The target was the glutaredoxin domain of monothiol glutaredoxin-S11 from Oryza sativa subsp. japonica: KERLESLVNFSTVMAFIKGTPEEPKCGFSGKLVHILKQEKIPFSSFDILTDDEVRQGLKLLSNWPSYPQLYINGELVGGSDIVMEMHKSGELKKVLSEKGIVA

The starting antibody Fv had these heavy (HC) and light (LC) chains, each numbered sequentially: VH: QVQLVQSGAEVKKPGSSVKVSCKASGYTFTSYLISWVRQAPGQGLEYLGIILIFAGMANYNEKFKGRVTITADKSTSTAYMELSSLRSEDTAVYYCARASRGGLGRSYALDVWGQGTMVTVSS VL: DVVMTQSPLSLPVTLGQPASISCRSSQSVLQSGGITRLYWFQQRPGQSPRRLIYEISNRDSGVPDRFSGSGSGTDFTLKISRVEAEDVGVYYCMQEHRFLYTFGQGTKLEIK

Backbone model:
Amino acid sequence: KERLESLVNFSTVMAFIKGTPEEPKCGFSGKLVHILKQEKIPFSSFDILTDDEVRQGLKLLSNWPSYPQLYINGELVGGSDIVMEMHKSGELKKVLSEKGIVA
Amino acid sequence: QVQLVQSGAEVKKPGSSVKVSCKASGYTFTSYLISWVRQAPGQGLEYLGIILIFAGMANYNEKFKGRVTITADKSTSTAYMELSSLRSEDTAVYYCARASRGGLGRSYALDVWGQGTMVTVSS
Amino acid sequence: DVVMTQSPLSLPVTLGQPASISCRSSQSVLQSGGITRLYWFQQRPGQSPRRLIYEISNRDSGVPDRFSGSGSGTDFTLKISRVEAEDVGVYYCMQEHRFLYTFGQGTKLEIK
């Protein structure tokens, strides 16, 4: 639990994905990464395929059953679908500007 | 007895790189973080960055981003800090220090320090 | 970015007298759960820094009880009730937020 909390809080914007930002291993992870790069949002990522303890533990910690998962200031924003809808509506950029993460 | 033992002093030319090691003992290396801090002669402490050992993830002070790389080798319980494109103002003692997040959100930041490694950059 | 400002930067003290060091942050360092990640370090001449105080007021093991920390919001204080010769050195406050550390400039404590 302490490991998972350290991981989700390691960066202001923290993405838990299958694969890496350079080589996403699933379409939903790819979509999330694309949105973050398109909006020029600085982020760190963790490839949950490399650590099953993290993969299973974050589902329990967040009460969120799937990946990707996006955290901002240590709080789960959601998965690919929720982040995609926030992106399309402009809400993602608005929230990040209000938190001082983007201009 | 928790201990961080660093590699020996280095003398470097401008434009080169230095890699300092930090060997941990007396605790479970992968349960903690290792931070790097430097101190130029007669100056205060300056944070360089930190690595979350089990994940292999590093974060850096923005001032040094692009020049500093922090890594770890779990099999030898050793953390490394590499600083590239050295300048004379990089002359300093470089410290590693242990950090962890305690229970209930508490932090035991920088509770154990290495002995320091003098890096001298001379033209 | 949080800036940590210490005063005084130089503190000459007579042996046996109290000393007080101030640390001010440019922003509140209060974190969730009401915990403030503010620390005090001592660096004796020629030595590595040593943590004295964690979370404002908790002394580390082996730290004499003449050292105490206090404060809230943006203002924090390290006090030494009776300065001893071994207390000579530089004292740093530090805040931590999401594993980003910011040190104050240091306060050099000297015996008059």

Nothing was measured at the bench; every structure and outcome was a computed prediction.

## Mutant 1

We begin with HC Ala58Lys/Gly103Thr and LC Arg98His. What the old residues touched was unclear, since the starting antibody had no reliable placement on the target.

The mutant ranked higher and became the current lead. LC His98 lay against target Ser11, Thr12 and Asn73, hydrogen-bonding to Asn73 and the Asn9 backbone. HC Thr103 met target Lys1, and HC Lys58 grazed target Phe10. A compact polar ring may have suited these target loops better than a long arginine, though the three substitutions shared the credit.

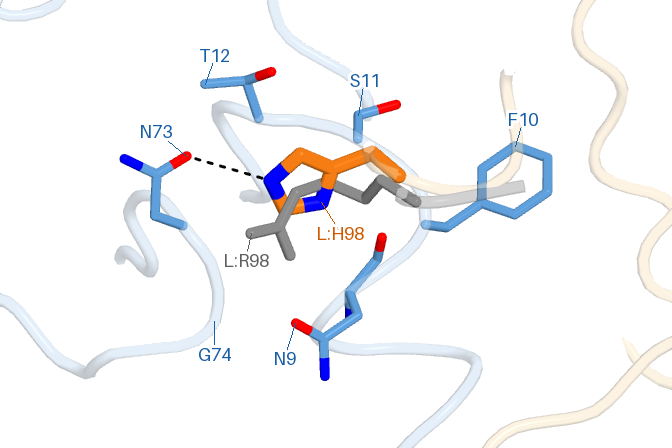
LC Arg98His by target Asn9, Ser11, Thr12 and Asn73, with the old side chain gray, the new orange and the target blue. In every panel, a dashed line is a polar contact in that particular model; the discussion ignores those that don't recur across predictions.

## Mutant 2

Next came HC Ser31Tyr/Gly102Tyr and LC Ser32Leu/His98Arg. Both old HC residues had skimmed the target helix around Glu2. LC Ser32 had hydrogen-bonded to the target's Asn73 backbone, and LC His98 had made the loop contacts we just saw.

This was predicted to be severely damaging, and no credible pose remained. Lost hydrogen bonds or crowding by two tyrosines could have been responsible.

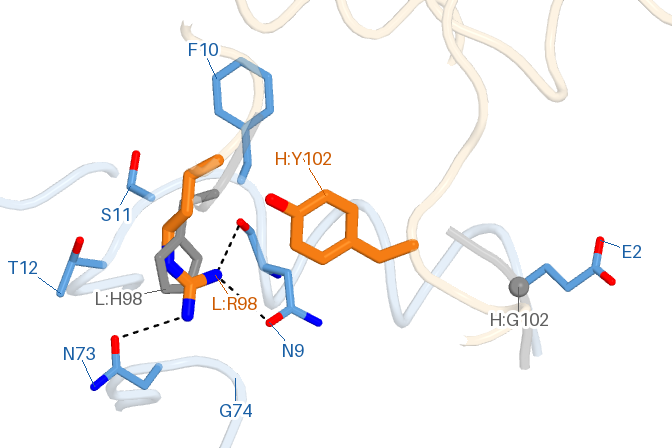
LC His98Arg and HC Gly102Tyr, with target Glu2, Asn9 and Asn73.

## Mutant 3

Now consider HC Phe54Glu/Thr103Gln. The phenylalanine had rested on target Arg3, Leu7 and Val54, the threonine on target Lys1.

The pair ranked far lower and could not be placed reliably. You might expect glutamate to welcome a nearby arginine, but this patch probably needed a nonpolar partner. The glutamine may also have contributed.

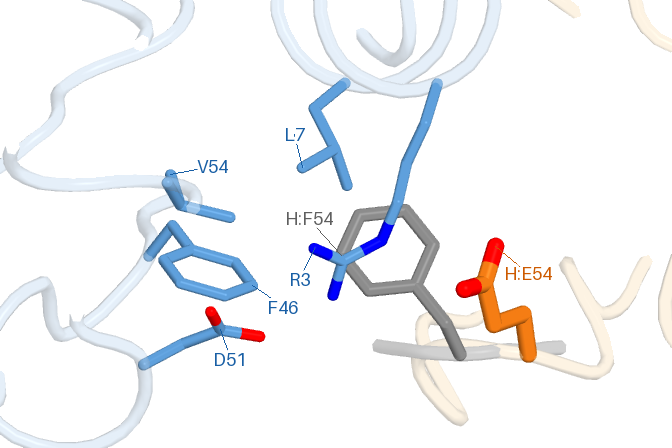
HC Phe54Glu, with target Arg3, Leu7 and Val54.

## Mutant 4

HC Arg101Leu arrived with LC Phe99Tyr. The arginine had touched target Glu5 and Asn9 and made a backbone hydrogen bond to Ser6; the phenylalanine had covered target Ser6, Asn9 and Phe10.

Together they were predicted to be tolerated, and the current lead stayed. HC Leu101 now met target Arg3, while LC Tyr99 kept only target Phe10. Hydrogen bonds came and went elsewhere, perhaps balancing out.

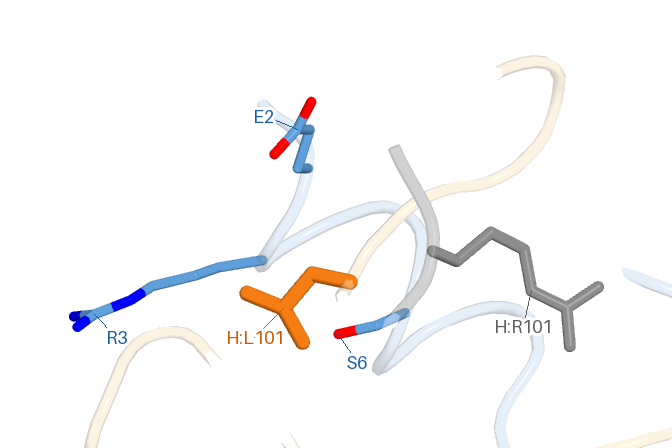
HC Arg101Leu by target Glu2, Arg3 and Ser6, with the old binder overlaid on the new pose.

## Mutant 5

Here the substitutions were HC Asn59Met/Ser100Gln and LC His97Leu. The asparagine had leaned on target Phe10; the other two had made only glancing contacts.

The ranking hardly moved, and none was kept. In a shifted pose, HC Met59 reached target Phe10 and Ser11, and HC Met57 gained target Leu7, Ser44 and Ser45. Losing hydrogen bonds to target Ser6 and Asn73 may have cancelled that extra packing.

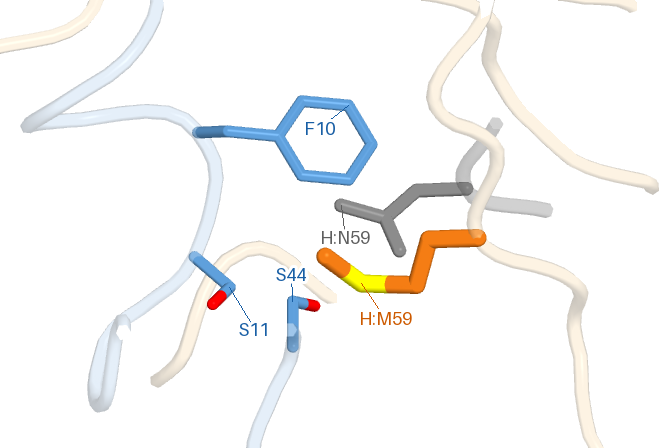
HC Asn59Met, with target Phe10, Ser11 and Ser44.

## Mutant 6

HC Leu33Phe/Thr103Gly and LC His98Phe replaced residues that had touched, respectively, target Phe10, Lys1 and the loops around Ser11 and Asn73.

The combination ranked lower, without a dependable pose. Phenylalanine could not supply histidine's hydrogen bonds, but added bulk at HC 33 or a floppier loop at HC 103 could equally have explained the result.

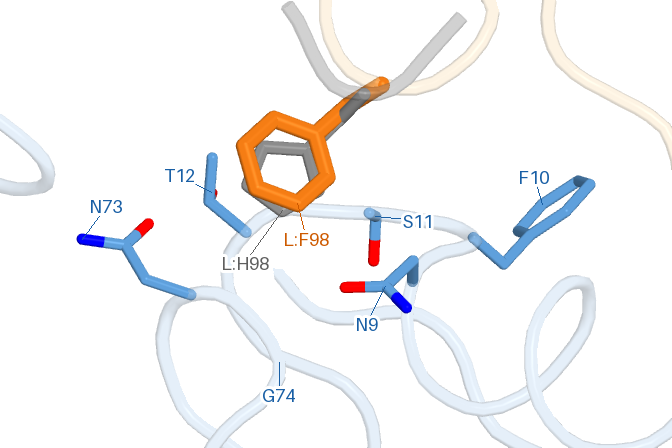
LC His98Phe, with target Asn9, Ser11, Thr12 and Asn73.

## Mutant 7

What about HC Leu33Gly/Lys58Met/Ser100Ala? The leucine had sat against target Phe10, which the lysine only brushed, and the serine had grazed target Glu2 and Ser6.

Heavy damage was predicted, and the placement became uncertain. Glycine may have loosened the first HC binding loop, although its effect was not isolated.

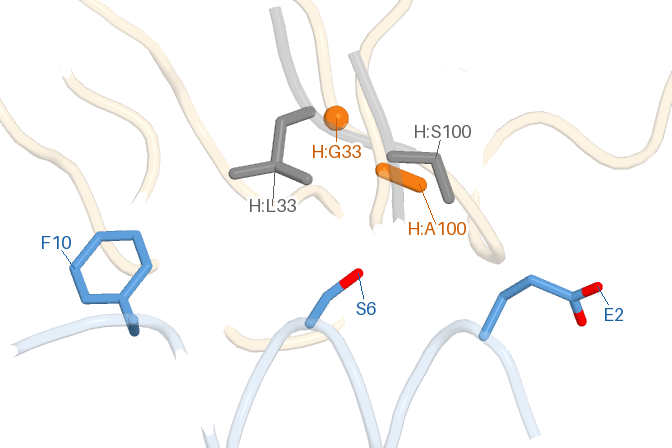
HC Leu33Gly/Ser100Ala, with target Glu2, Ser6 and Phe10.

## Mutant 8

HC Ser31Asp and LC His97Ser altered the rim, where the serine had lightly touched target Glu2 and Arg3, and the histidine target Thr12 and Asn73.

This mutant ranked about level with the current lead and was set aside. HC Asp31 formed a salt bridge with target Arg3, as did HC Arg106 with target Glu2, while LC Ser97 made no lasting contact. Notice that new charge pairs did not guarantee progress.

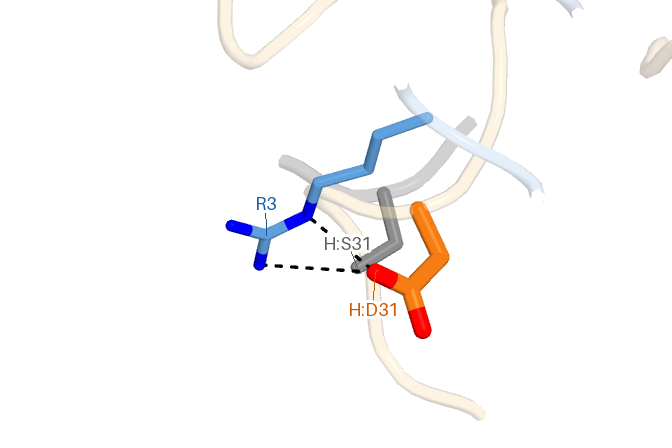
HC Ser31Asp beside target Arg3.

## Mutant 9

HC Leu33Ala/Arg101Leu and LC Phe99Tyr/Leu100Arg repeated mutant 4's changes near target Ser6 and Asn9, with two additions. HC Leu33 had contacted target Phe10, whereas LC Leu100 had no stable partner.

The set was predicted to be advantageous and became the current lead. LC Arg100 hydrogen-bonded to target Ser11 and the Phe10 backbone. HC Leu101 and LC Tyr99 both met target Ser6, HC Met57 gained target Phe46, and HC Ala33 fell out of contact. Since mutant 4 had been neutral, the additions probably mattered, plausibly through arginine's reach to polar groups that leucine could not engage.

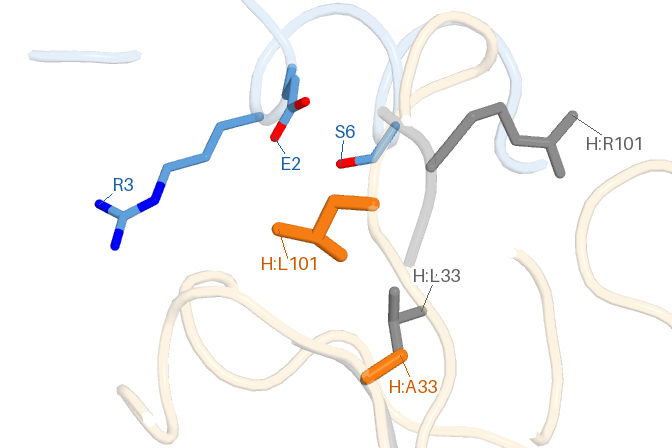
HC Leu33Ala/Arg101Leu by target Glu2, Arg3 and Ser6, with the old binder overlaid on the new pose.

## Mutant 10

From that lead came HC Met57Glu/Thr103Gly. The methionine had nestled among target Phe10, Met14 and Phe46, while the threonine had skimmed target Glu5 and Asn9.

It ranked much lower and lacked a convincing pose. Burying a charge among those hydrophobic side chains was probably costly, and glycine may have added unwanted flexibility.

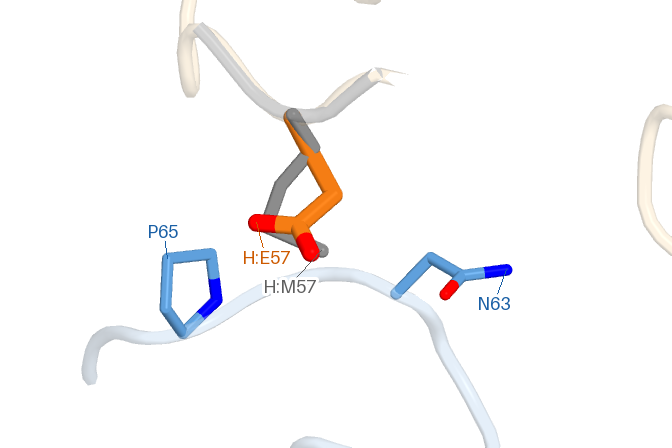
HC Met57Glu by target Asn63 and Pro65, with the old binder overlaid on the new pose.

## Mutant 11

HC Ser100Ala/Leu110Phe and LC Val29Leu/Ile56Val changed only residues without persistent target contacts.

These substitutions were predicted to be damaging. The new residues also stayed clear of the target, yet HC Met57 lost target Met14 and Phe46 while contacts grew along the helix. Internal repacking may have repositioned the binding loops.

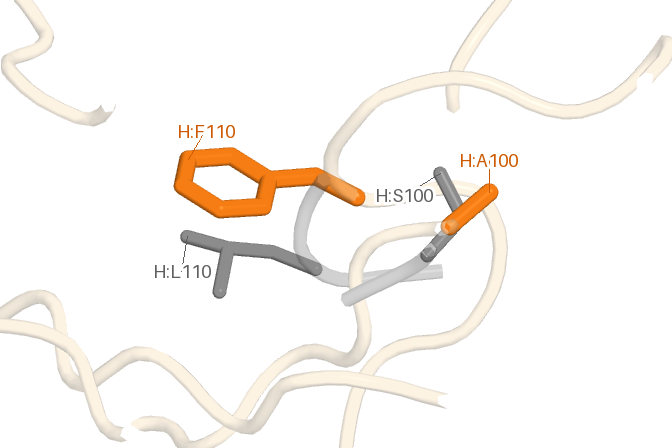
HC Ser100Ala/Leu110Phe, with no target residue near enough to draw.

## Mutant 12

Take HC Phe54Gln/Met57Lys/Gly102Lys with LC Arg100Ala. The phenylalanine and methionine had covered the target's hydrophobic patch, the glycine had brushed its helix, and the arginine had hydrogen-bonded to its Phe10 and Ser11.

The mutant fell far lower in rank, with no trustworthy placement. It probably sacrificed both nonpolar packing and hydrogen bonds.

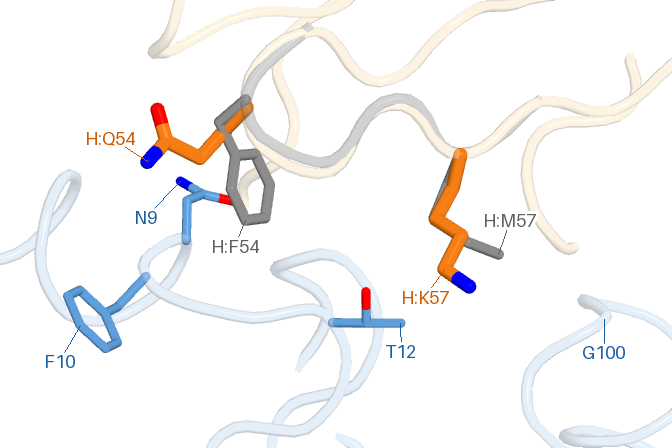
HC Phe54Gln/Met57Lys by target Asn9, Phe10 and Thr12, with the old binder overlaid on the new pose.

## Mutant 13

HC Gly102Ala was paired with LC Tyr99Leu. The glycine had just reached target Glu2 and Glu5; the tyrosine had lain against target Ser6 and Phe10.

The pair was predicted to be very damaging, leaving the pose unresolved. Perhaps leucine could not replace a flat aromatic surface, or the HC loop needed a backbone shape that favored glycine.

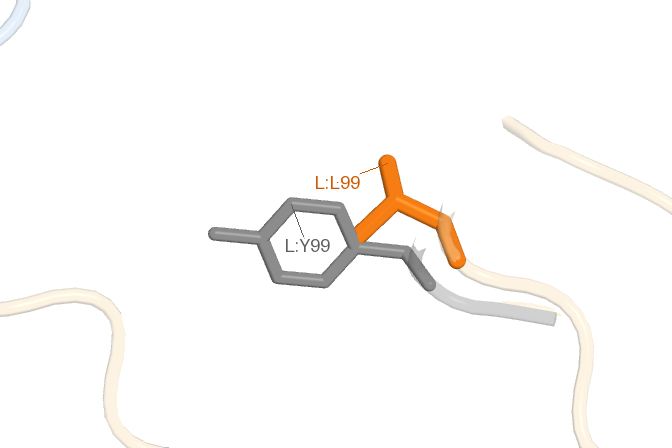
LC Tyr99Leu, with the old binder overlaid on the new pose and no target residue near enough to draw.

## Mutant 14

In HC Ser31Asp/Leu104Ser, the outgoing serine had no steady contact in the current lead, and the leucine had rested on target Glu5.

This ranked higher and took over as the current lead. HC Asp31 made a salt bridge with target Arg3, while HC Ser104 left the interface. The charge pair plausibly helped, but it had also appeared in neutral mutant 8, so the new background or removing a greasy residue from beside glutamate may have mattered.

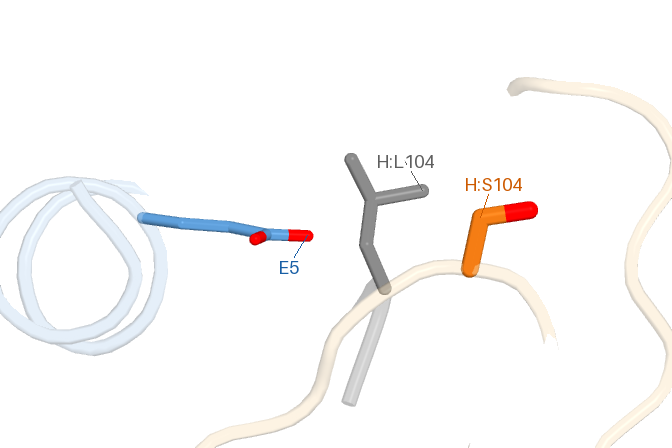
HC Leu104Ser beside target Glu5.

## Mutant 15

Then came HC Ala33Leu/Lys58Met/Leu101Tyr and LC His98Phe. The alanine and lysine had made little or no contact. The leucine had spanned target Glu2, Arg3 and Ser6, and the histidine had hydrogen-bonded to target Asn9 and Asn73.

Predicted to be tolerated, the set was not carried forward. HC Tyr101 kept leucine's partners, and LC Phe98 covered the same loops as histidine. New hydrogen bonds, from HC Asn59 to the target's Phe10 backbone and LC Ser32 to target Asn9, may have compensated for those lost.

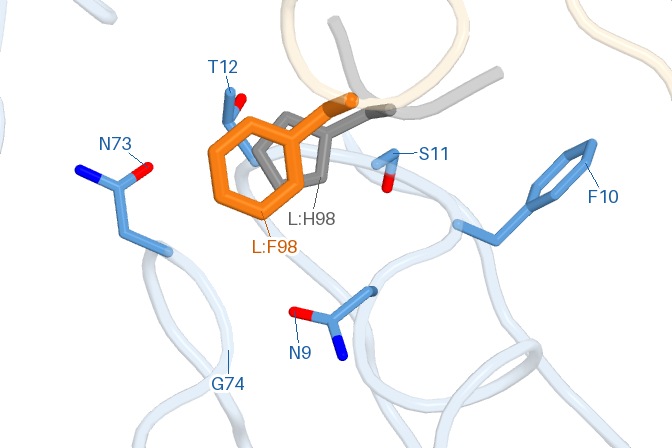
LC His98Phe among target Asn9, Ser11, Thr12 and Asn73.

## Mutant 16

HC Leu101Tyr returned with LC Gln31His/His98Gln/Tyr99Phe. The glutamine had no regular partner; the leucine had met the target's helix, the histidine its loops, and the tyrosine its Ser6 and Phe10.

This mutant ranked far lower. HC Tyr101 and LC Phe99 preserved their predecessors' contacts, but LC Gln98 held only target Ser11 and Thr12, and HC Met57 lost target Phe46. Removing the ring at LC 98 was a plausible, unproven cause.

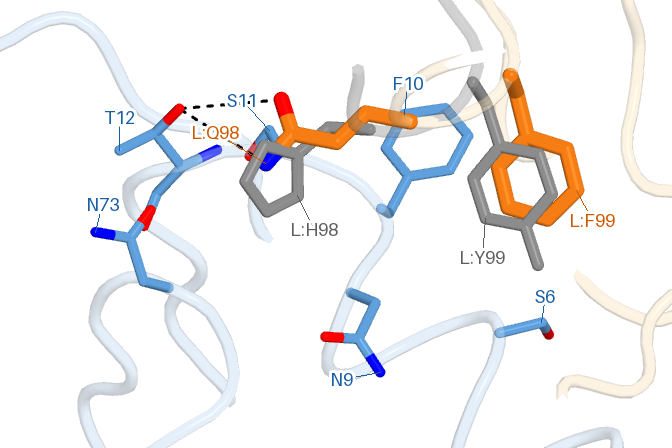
LC His98Gln/Tyr99Phe, with target Ser6, Phe10, Ser11 and Thr12.

## Mutant 17

HC Leu52His/Met57Val/Gly102Asn replaced a leucine on target Ser6 and Phe10, the methionine on the hydrophobic patch, and the glycine near target Glu2 and Glu5.

The trio was predicted to be strongly damaging. HC His52 hydrogen-bonded to target Ser6 and HC Val57 still covered the patch, though HC Phe54 lost target Leu7. The contacts did not readily explain so large a drop; strain from replacing glycine was one possibility.

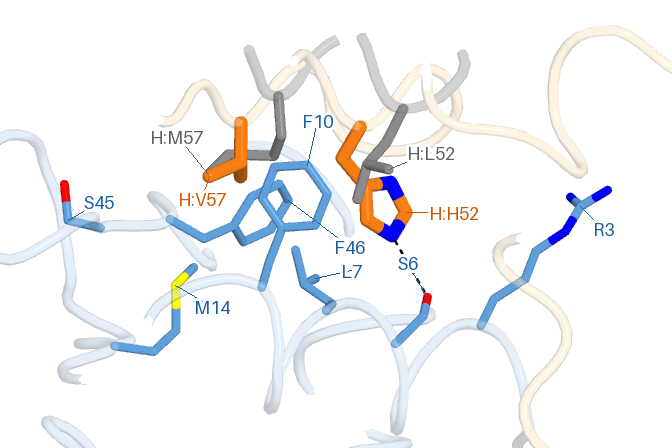
HC Leu52His/Met57Val, with target Ser6, Leu7, Phe10, Met14 and Phe46.

## What the predictions favored

The best design was mutant 14, which ranked far higher than the start and had a moderately confident predicted interface. It carried HC Ser31Asp/Leu33Ala/Ala58Lys/Arg101Leu/Gly103Thr/Leu104Ser and LC Arg98His/Phe99Tyr/Leu100Arg.

Its sequence was: VH: QVQLVQSGAEVKKPGSSVKVSCKASGYTFTDYAISWVRQAPGQGLEYLGIILIFAGMKNYNEKFKGRVTITADKSTSTAYMELSSLRSEDTAVYYCARASLGTSGRSYALDVWGQGTMVTVSS VL: DVVMTQSPLSLPVTLGQPASISCRSSQSVLQSGGITRLYWFQQRPGQSPRRLIYEISNRDSGVPDRFSGSGSGTDFTLKISRVEAEDVGVYYCMQEHHYRYTFGQGTKLEIK

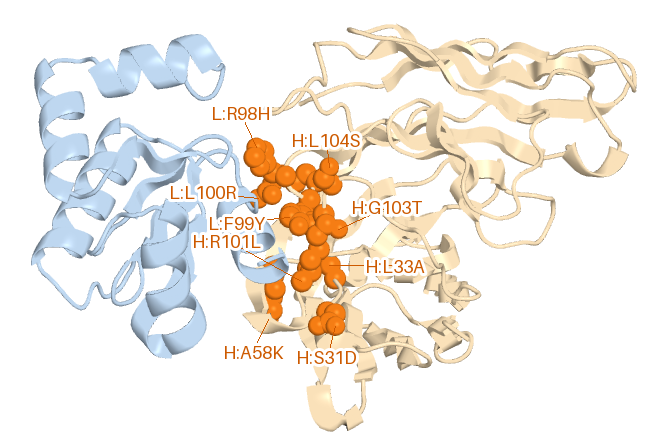
The final complex, with the target pale blue, the binder pale orange and side chains changed from the start as orange spheres.

So what should you take away? The predictions favored hydrophobic cover for target Leu7, Phe10, Met14 and Phe46, supplied by HC Leu52, Phe54 and Met57 with an aromatic at LC 99. Along the helix, they favored aspartate at HC 31 opposite target Arg3, and leucine or possibly tyrosine at HC 101. For the target's Asn9 to Thr12 loop and Asn73, they favored a ring at LC 98 and a hydrogen-bonding arginine at LC 100.

They disfavored charged or polar residues at HC 54 and 57, and every mutant that replaced HC Gly102 ranked far lower. Because substitutions always came in groups, each of these preferences remained an inference.